# Designing a minibinder against a bacterial short-chain dehydrogenase

The target was a short-chain dehydrogenase from a Gammaproteobacteria bacterium.

Target sequence: MQVKDKRVVVTGAASGIGKALSVAFHNAGAQSVVAVDMNIDGAEETAKDVNGIAVEANVGQEPDIIRVIEKANELSGGIDIFCSNAGIGGVPGFLNVKNEDWQNIWEVNVLSHIFAARNVLPQMLDRGEGYLMSTASAAGLLTQMAPQDIQ

Starting binder: DLFKITIIAVKGDEVYEATFESEKWAALPEQVEEDGKQYVVLLPVDEDGNVVEETTVELTKLN

Backbone model:
């Protein structure tokens, strides 16, 4: 598979890395780029740069992922490349992190990739062509704790 | 920063997978066959969207 003329979805697209990936897909000749983020203003900025569309979504919520996929299907007739890139960092001051914050990190950094895979792979398997890229921090949750966070 | 990247590629009725670590993002899934093995060519980008290097990763057939 090559990127040229392919239908692309990028999650986390309002941030520097997600925006950079969206630009790279566009420059490689993607037919369409759907820029997905909770930060709709940032997603719209990326979409403008790549002549694509923006979709507001919390990727930690599976209904939002399903809606993104449905919208991309409606606009382009399917998804060839799904780049599951969304992620949030740890909260500064490890000892002040609440369980709600850890739950949100888990949902966005881990479950979002599962939600993307199980909802986009069926169409790729049916078509016999597709590419899913999932990116997560290689550091475990506790490796986000630096010595200064304890002191 | 170091990232764990998982690629799932569908080709016909075959599913391929690779998992690897990278300091940069991979953007472009050019799938190639060489010596009976499947590979994906990755084009990591910098924060401005410029391709900084080309990396080739071997895919493992899952089915």

All structures and outcomes were computed, so every statement about binding is a prediction rather than a measurement.

Round 1. With phenylalanine in place of Val40 and alanine in place of Val45 in the binder, the complex was predicted to be less stable. Phe40 pressed on target Tyr131, which valine had only grazed. However, the loop residue Val45 had rested on the target's helical Ala20 and Ala24, and the shorter alanine scarcely reached Ala24. Binder Gln31 also lost its backbone hydrogen bond to target Met1. The starting design remained the incumbent.

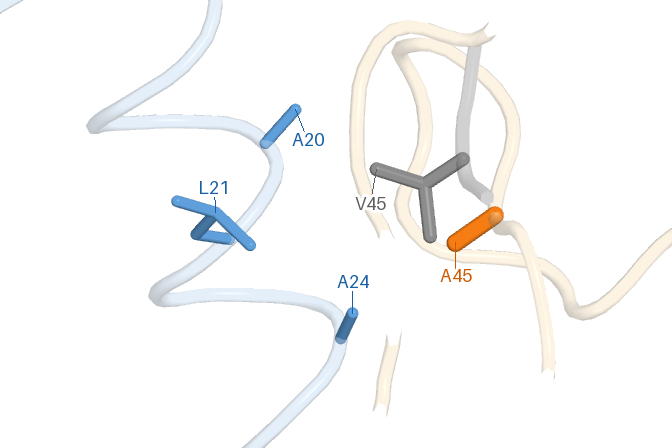
Alanine in place of Val45 near target Ala20, Leu21 and Ala24, with the old side chain gray, the new one orange and target residues blue. Throughout, dashed lines are the polar contacts of just the one model drawn; the description keeps to bonds found in a majority of the models.

Round 2. The variant with histidine in place of Val10, proline in place of Ala27 and glutamate in place of Asp48 was predicted to have far lower affinity. It had no reliable bound structure and was dropped. Val10, on the binder's first strand, had nestled against target Met124, Leu125 and Gly128 through Gly130. A larger, polar ring may have fitted poorly there, though proline could also have disrupted the third strand.

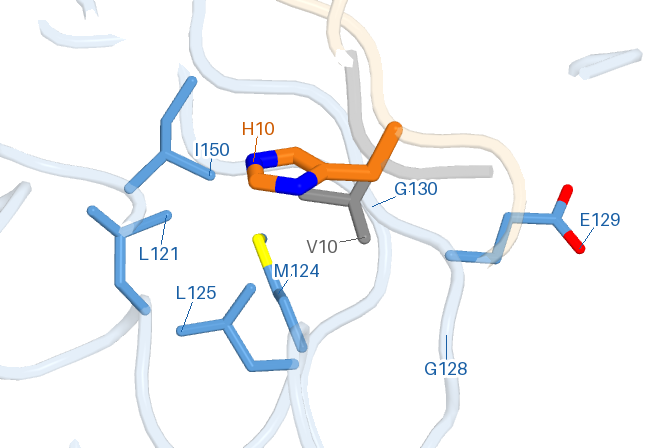
Histidine in place of Val10, near target Met124, Leu125 and Gly130.

Round 3. For isoleucine in place of Leu2, the takeaway was that predicted binding held steady. Both isomers lay against target Ala138 and made a backbone hydrogen bond to it, so side-chain branching seemed unimportant in this loop. The incumbent stayed.

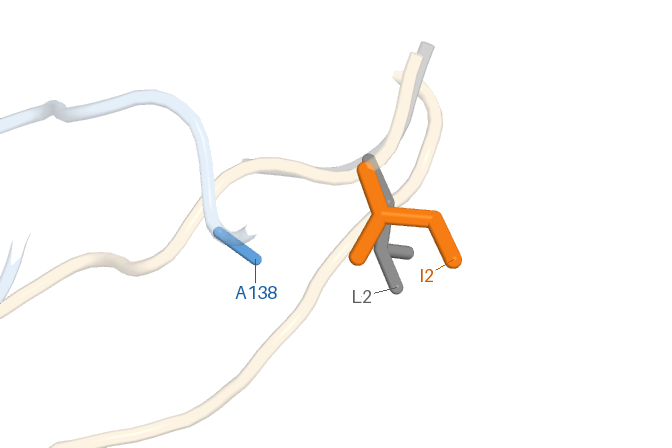
Isoleucine in place of Leu2, beside target Ala138.

Round 4. Aspartate in place of Phe3 and serine in place of Ala27 made little difference to modelled binding. Asp3 gave up the ring's packing on target Thr135 and Ser137, while position 27 stayed peripheral. Binder Leu2 also lost its hydrogen bond to target Ala138. The contacts did not explain why these losses cost so little. Neither change was kept.

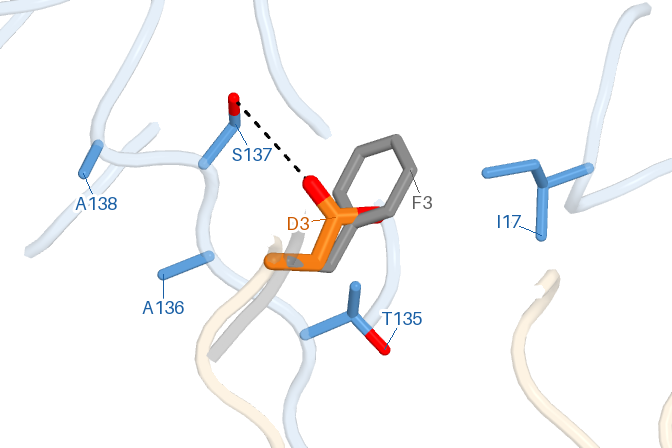
Aspartate in place of Phe3, near target Ile17, Thr135 and Ser137.

Round 5. Glutamate in place of Lys24 and glutamine in place of Trp25, compared with the incumbent, produced tighter predicted binding. In this binder loop, Gln25 preserved tryptophan's packing on target Ile17 and added a hydrogen bond to target Asn85. Its amide plausibly suited a spot where nonpolar and polar surfaces met. Position 24 made no consistent contact either way, but was not tested separately. This design became the incumbent.

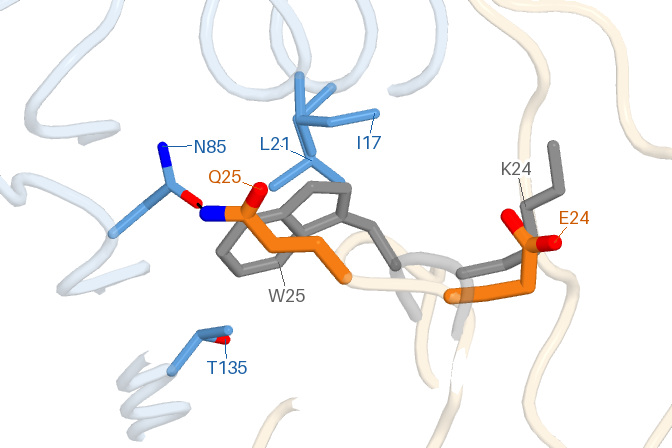
Glutamine in place of Trp25 and glutamate in place of Lys24, with target Ile17 and Asn85.

Round 6. Once the binder acquired tyrosine in place of Ile8 and aspartate in place of Glu47, the modelled complex was less stable. Tyr8 kept the first strand's backbone bond and packing with target Leu132 but lost target Leu121, suggesting that a long ring fitted this hydrophobic patch less well. Position 47 remained marginal. Target Tyr131 gained hydrogen bonds from binder Gln31 but lost contact with binder Val40. The incumbent stood.

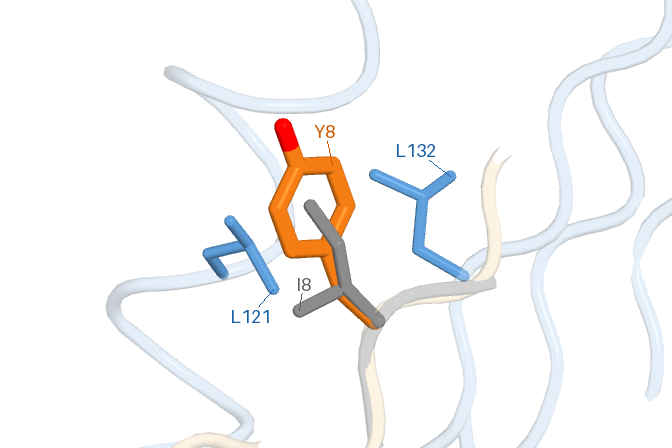
Tyrosine in place of Ile8, near target Leu121 and Leu132.

Round 7. The variant with isoleucine in place of Leu2 and leucine in place of Phe3 was predicted to have lower affinity. Ile2 kept its backbone bond to target Ala138. Leu3 still met target Thr135 but exchanged Ser137 for Ile17, which binder Gln25 no longer packed against. That displacement may have mattered more than losing the ring, since aspartate had been tolerated. Both changes were discarded.

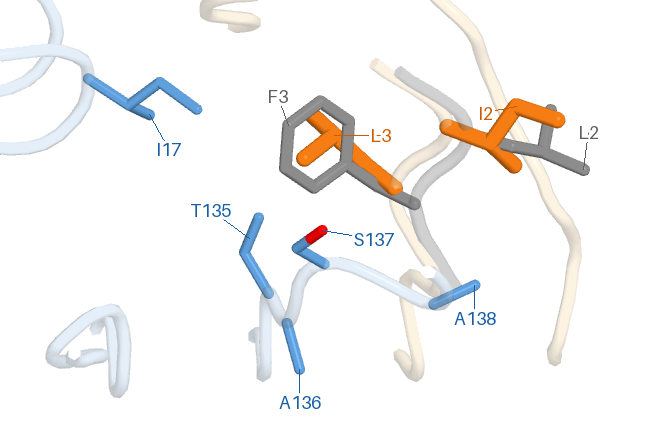
Leucine in place of Phe3 and isoleucine in place of Leu2, near target Ile17, Thr135, Ser137 and Ala138.

Round 8. For proline in place of Ile8 and valine in place of Gln31, the prediction was that binding deteriorated sharply. No dependable pose emerged, and the incumbent stayed. The original residues had made backbone hydrogen bonds to target Leu132 and Met1, respectively. Proline has no amide hydrogen and distorts strands, so it probably interrupted pairing with the target, although valine may have contributed.

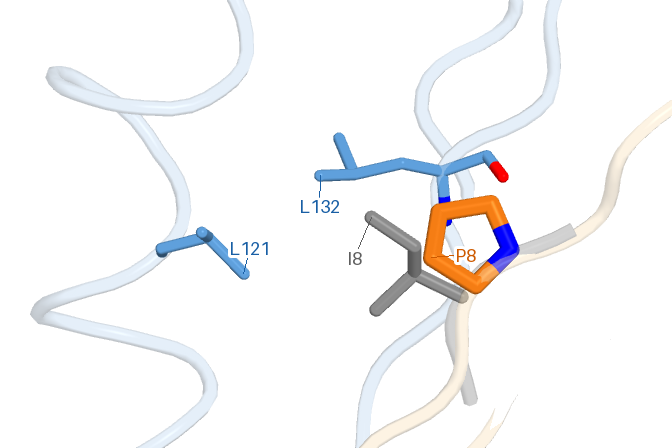
Proline in place of Ile8, near target Leu121 and Leu132.

Round 9. Proline in place of Lys4, valine in place of Leu28 and isoleucine in place of Val40 made predicted binding weaker. Val28 still met target Ala24 and Phe25, and Ile40 still met target Tyr131. Pro4, however, lost the backbone bond to target Ala136, and nearby binder residues Phe3 and Ile7 lost packing. Disturbed strand pairing was a likely cause, despite new contacts elsewhere. The variant was set aside.

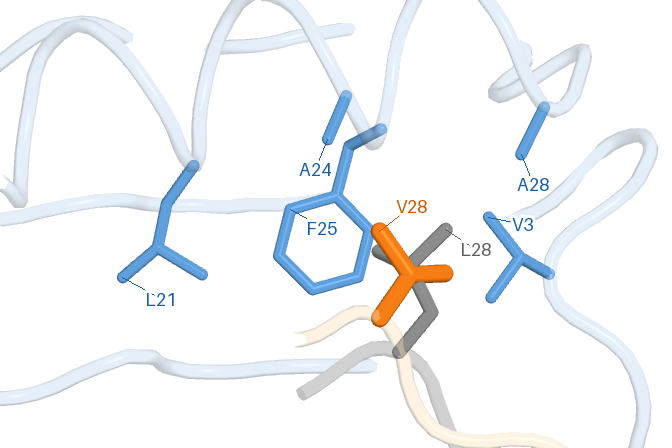
Valine in place of Leu28, near target Val3, Ala24 and Phe25.

Round 10. Glycine in place of Ala9, arginine in place of Glu30 and glutamate in place of Asp48 produced looser modelled binding than the incumbent, which was retained. Arg30 lay against target Gln2 as glutamate had, and Glu48 only brushed target Ala20. Gly9 gave up packing on target Tyr131 and, being flexible, may have destabilized the first strand.

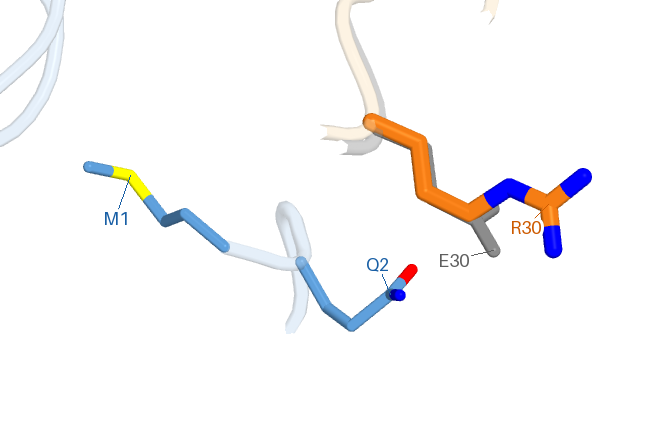
Arginine in place of Glu30, beside target Met1 and Gln2.

Round 11. With asparagine in place of Ile5, proline in place of Gln25 and aspartate in place of Leu28, the complex was predicted to be far less stable. Asn5 gained a hydrogen bond to target Thr135, but Pro25 lost the one to target Asn85. Asp28 left target Ala24 and Phe25 for Val3, and a charge probably suited this oily surface badly. Along the same strand, binder Pro29 lost target Phe25 and binder Gln31 lost its bond to target Met1. Nothing was carried forward.

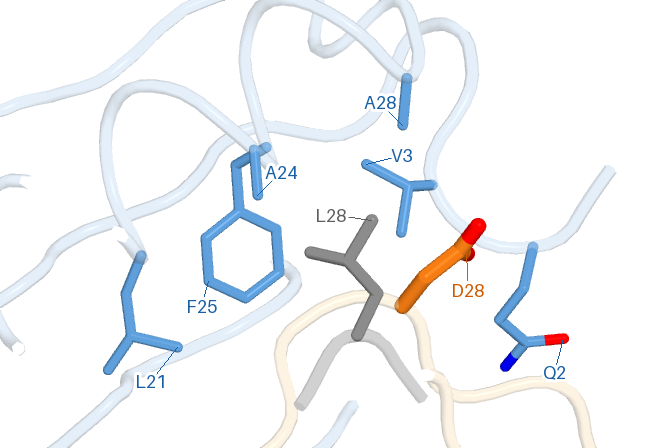
Aspartate in place of Leu28, near target Val3, Ala24 and Phe25.

Round 12. The variant with alanine in place of Ile7, isoleucine in place of Leu28 and tryptophan in place of Gly49 had lower predicted affinity. Ile28 added target Val3 to its partners, and Trp49 settled on target Ala20 and Val23. Ala7 still touched target Tyr131 but fell short of Met133, which binder Pro29 also left. Thinner coverage of that methionine may have outweighed the gains, even though binder Ile5 now reached it. The incumbent stayed.

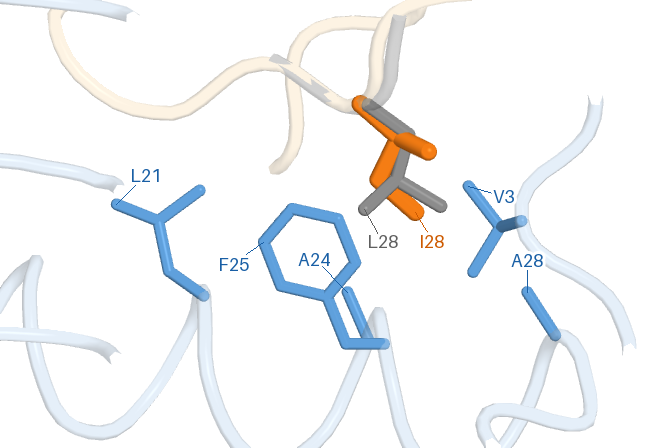
Isoleucine in place of Leu28, near target Val3, Ala24 and Phe25.

Round 13. For glutamate in place of Thr6, lysine in place of Glu30 and leucine in place of Gln31, the takeaway was that predicted binding improved greatly. Glu6 kept the backbone bond to target Ser134, and Lys30 only skimmed target Gln2. Leu31 retained the backbone bond to target Met1 while adding packing on Met1 and Tyr131. This hydrophobic bridge was a plausible source of the gain, though no variant isolated it. All three changes entered the new incumbent.

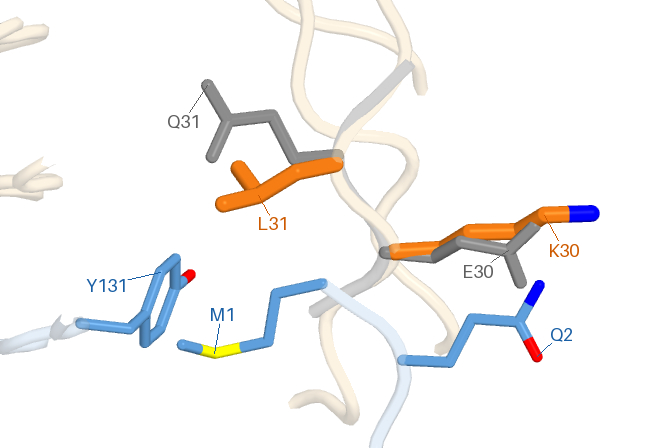
Leucine in place of Gln31 and lysine in place of Glu30, with target Met1, Gln2 and Tyr131.

Round 14. Phenylalanine in place of Leu31 and arginine in place of Glu47 made modelled binding much weaker. Phe31 kept leucine's contacts with target Met1 and Tyr131, while Arg47 lost glutamate's packing on target Ile17. The ring may have been too bulky, but the contacts did not account for so large a drop. The incumbent stood.

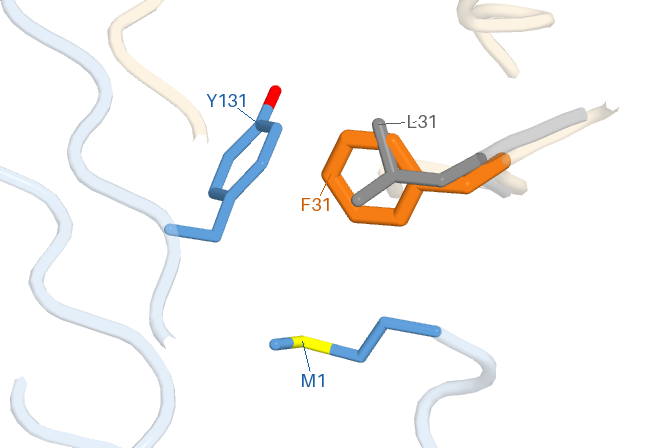
Phenylalanine in place of Leu31, beside target Met1 and Tyr131.

Round 15. Histidine in place of Ile5, compared with the incumbent, produced tighter predicted binding. His5 kept the contact with target Met133 and added both packing and a hydrogen bond with target Thr135, although binder Gln25 lost its own bond to that threonine. The ring apparently served a nonpolar and a polar neighbor at once, whereas asparagine had offered only the hydrogen bond. This single change gave the new incumbent.

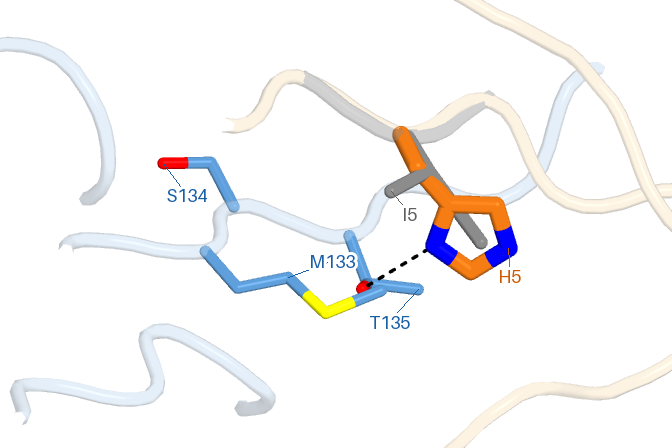
Histidine in place of Ile5, beside target Met133, Ser134 and Thr135.

Round 16. Once the binder acquired leucine in place of Ile7 and phenylalanine in place of Ile8, the computed complex was less stable. Position 7 still met target Tyr131 and Met133, and position 8 still met target Leu121 and Leu132. The contacts offered no explanation, though isoleucine's beta branching may have supported the strand better. Both isoleucines were retained.

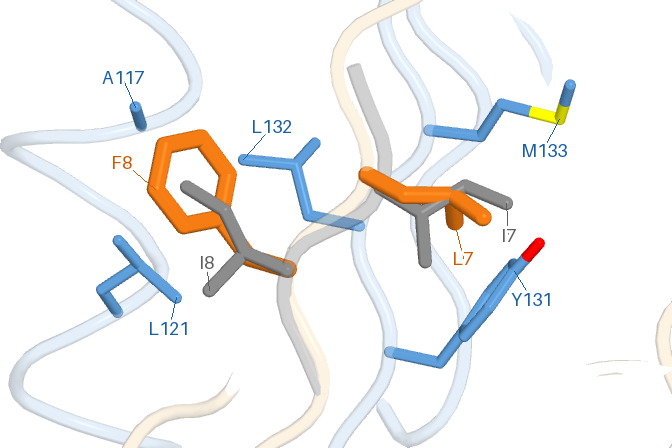
Leucine in place of Ile7 and phenylalanine in place of Ile8, with target Leu121, Tyr131, Leu132 and Met133.

Round 17. The variant with tyrosine in place of Lys4 and methionine in place of Val40 was predicted to have far lower affinity. Tyr4 kept its backbone bond and reached target Ala138 and Leu141, while Met40 stayed on target Tyr131. Yet binder His5 and Ile7 both lost target Met133, and Ile7 also lost Tyr131. The larger side chains may have disturbed this central packing. Neither was kept.

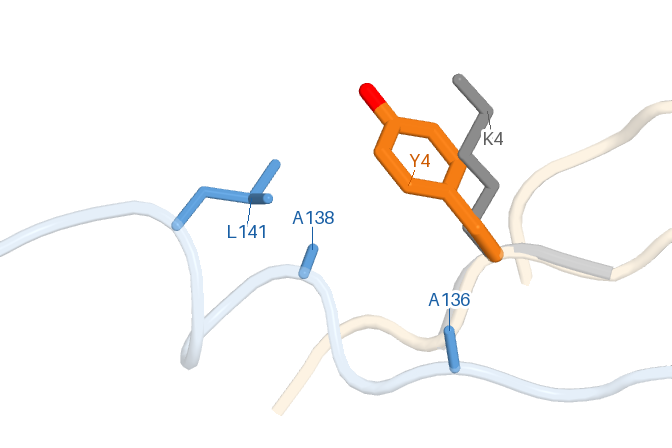
Tyrosine in place of Lys4, near target Ala136, Ala138 and Leu141.

Round 18. For tyrosine in place of Val10, leucine in place of Ala26 and methionine in place of Asp46, the prediction was that binding deteriorated severely. The model found no trustworthy pose, and the incumbent stayed. As with histidine, a ring at position 10 may have crowded target Met124 and Leu125. Leucine could also have overfilled the space where Ala26 had met target Ile17 and Leu21.

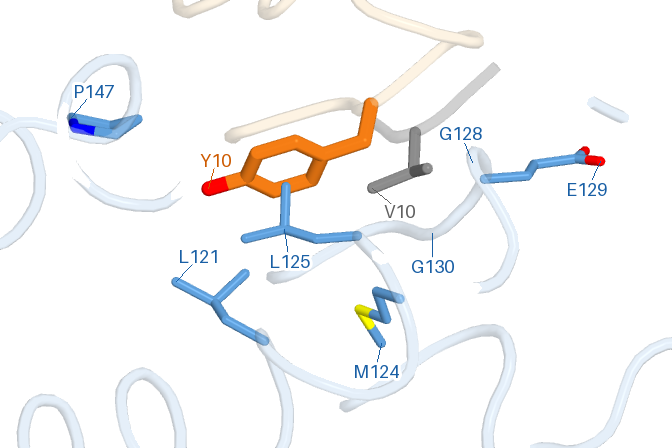
Tyrosine in place of Val10, near target Met124, Leu125 and Gly130.

Round 19. Isoleucine in place of Leu2, methionine in place of Lys4 and lysine in place of Glu47 left predicted binding about the same. Ile2 formed a backbone bond to target Ala138, Met4 kept the one to target Ala136, and Lys47, like glutamate, only skirted the target helix around Ile17. These side chains seemed to contribute little, and the incumbent was unchanged.

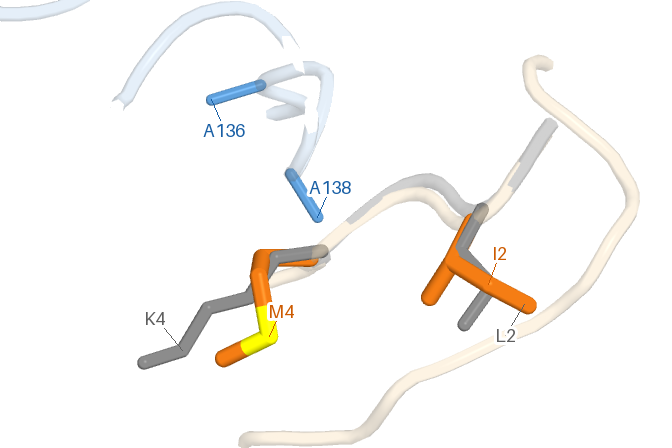
Methionine in place of Lys4 and isoleucine in place of Leu2, beside target Ala136 and Ala138.

The best design was the incumbent from round 15, carrying His5, Glu6, Glu24, Gln25, Lys30 and Leu31. It was predicted to bind far better than the starting design, with a confidently modelled interface.

Final binder: DLFKHEIIAVKGDEVYEATFESEEQAALPKLVEEDGKQYVVLLPVDEDGNVVEETTVELTKLN

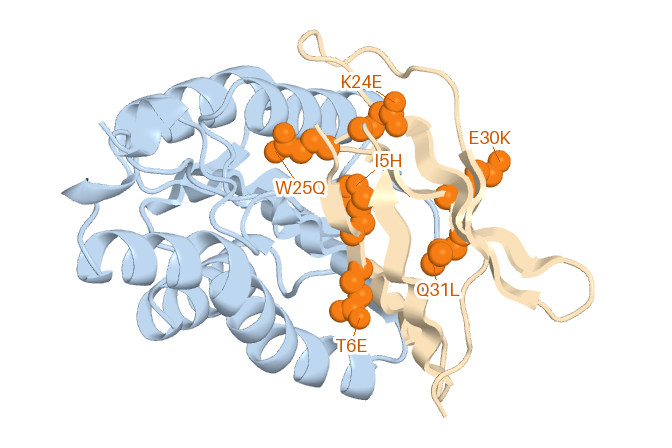
The final complex, with the target pale blue, the binder pale orange and side chains that differ from the start shown as orange spheres.

The predictions favored an unbroken first strand, with binder positions 4, 6, 8 and 10 making backbone bonds to target Ala136, Ser134, Leu132 and Gly130. Along it, they favored compact, beta-branched side chains: Ile7 on target Tyr131 and Met133, Ile8 on target Leu121 and Leu132, and Val10 on target Met124 and Leu125.

Other hydrophobic surfaces were best served by binder Leu28 on target Val3, Ala24 and Phe25, binder Leu31 on target Met1 and Tyr131, and valines at binder positions 40 and 45. Polar groups were favored where they could both pack and hydrogen-bond, as binder His5 did with target Thr135 and binder Gln25 with target Ile17 and Asn85.

The predictions argued against proline or glycine within the first strand, a charge at binder position 28, and aromatic rings at binder positions 4, 8, 10, 31 and 40. These cautions came from combined changes, so each remained an inference. Only the gain from His5 was shown in isolation.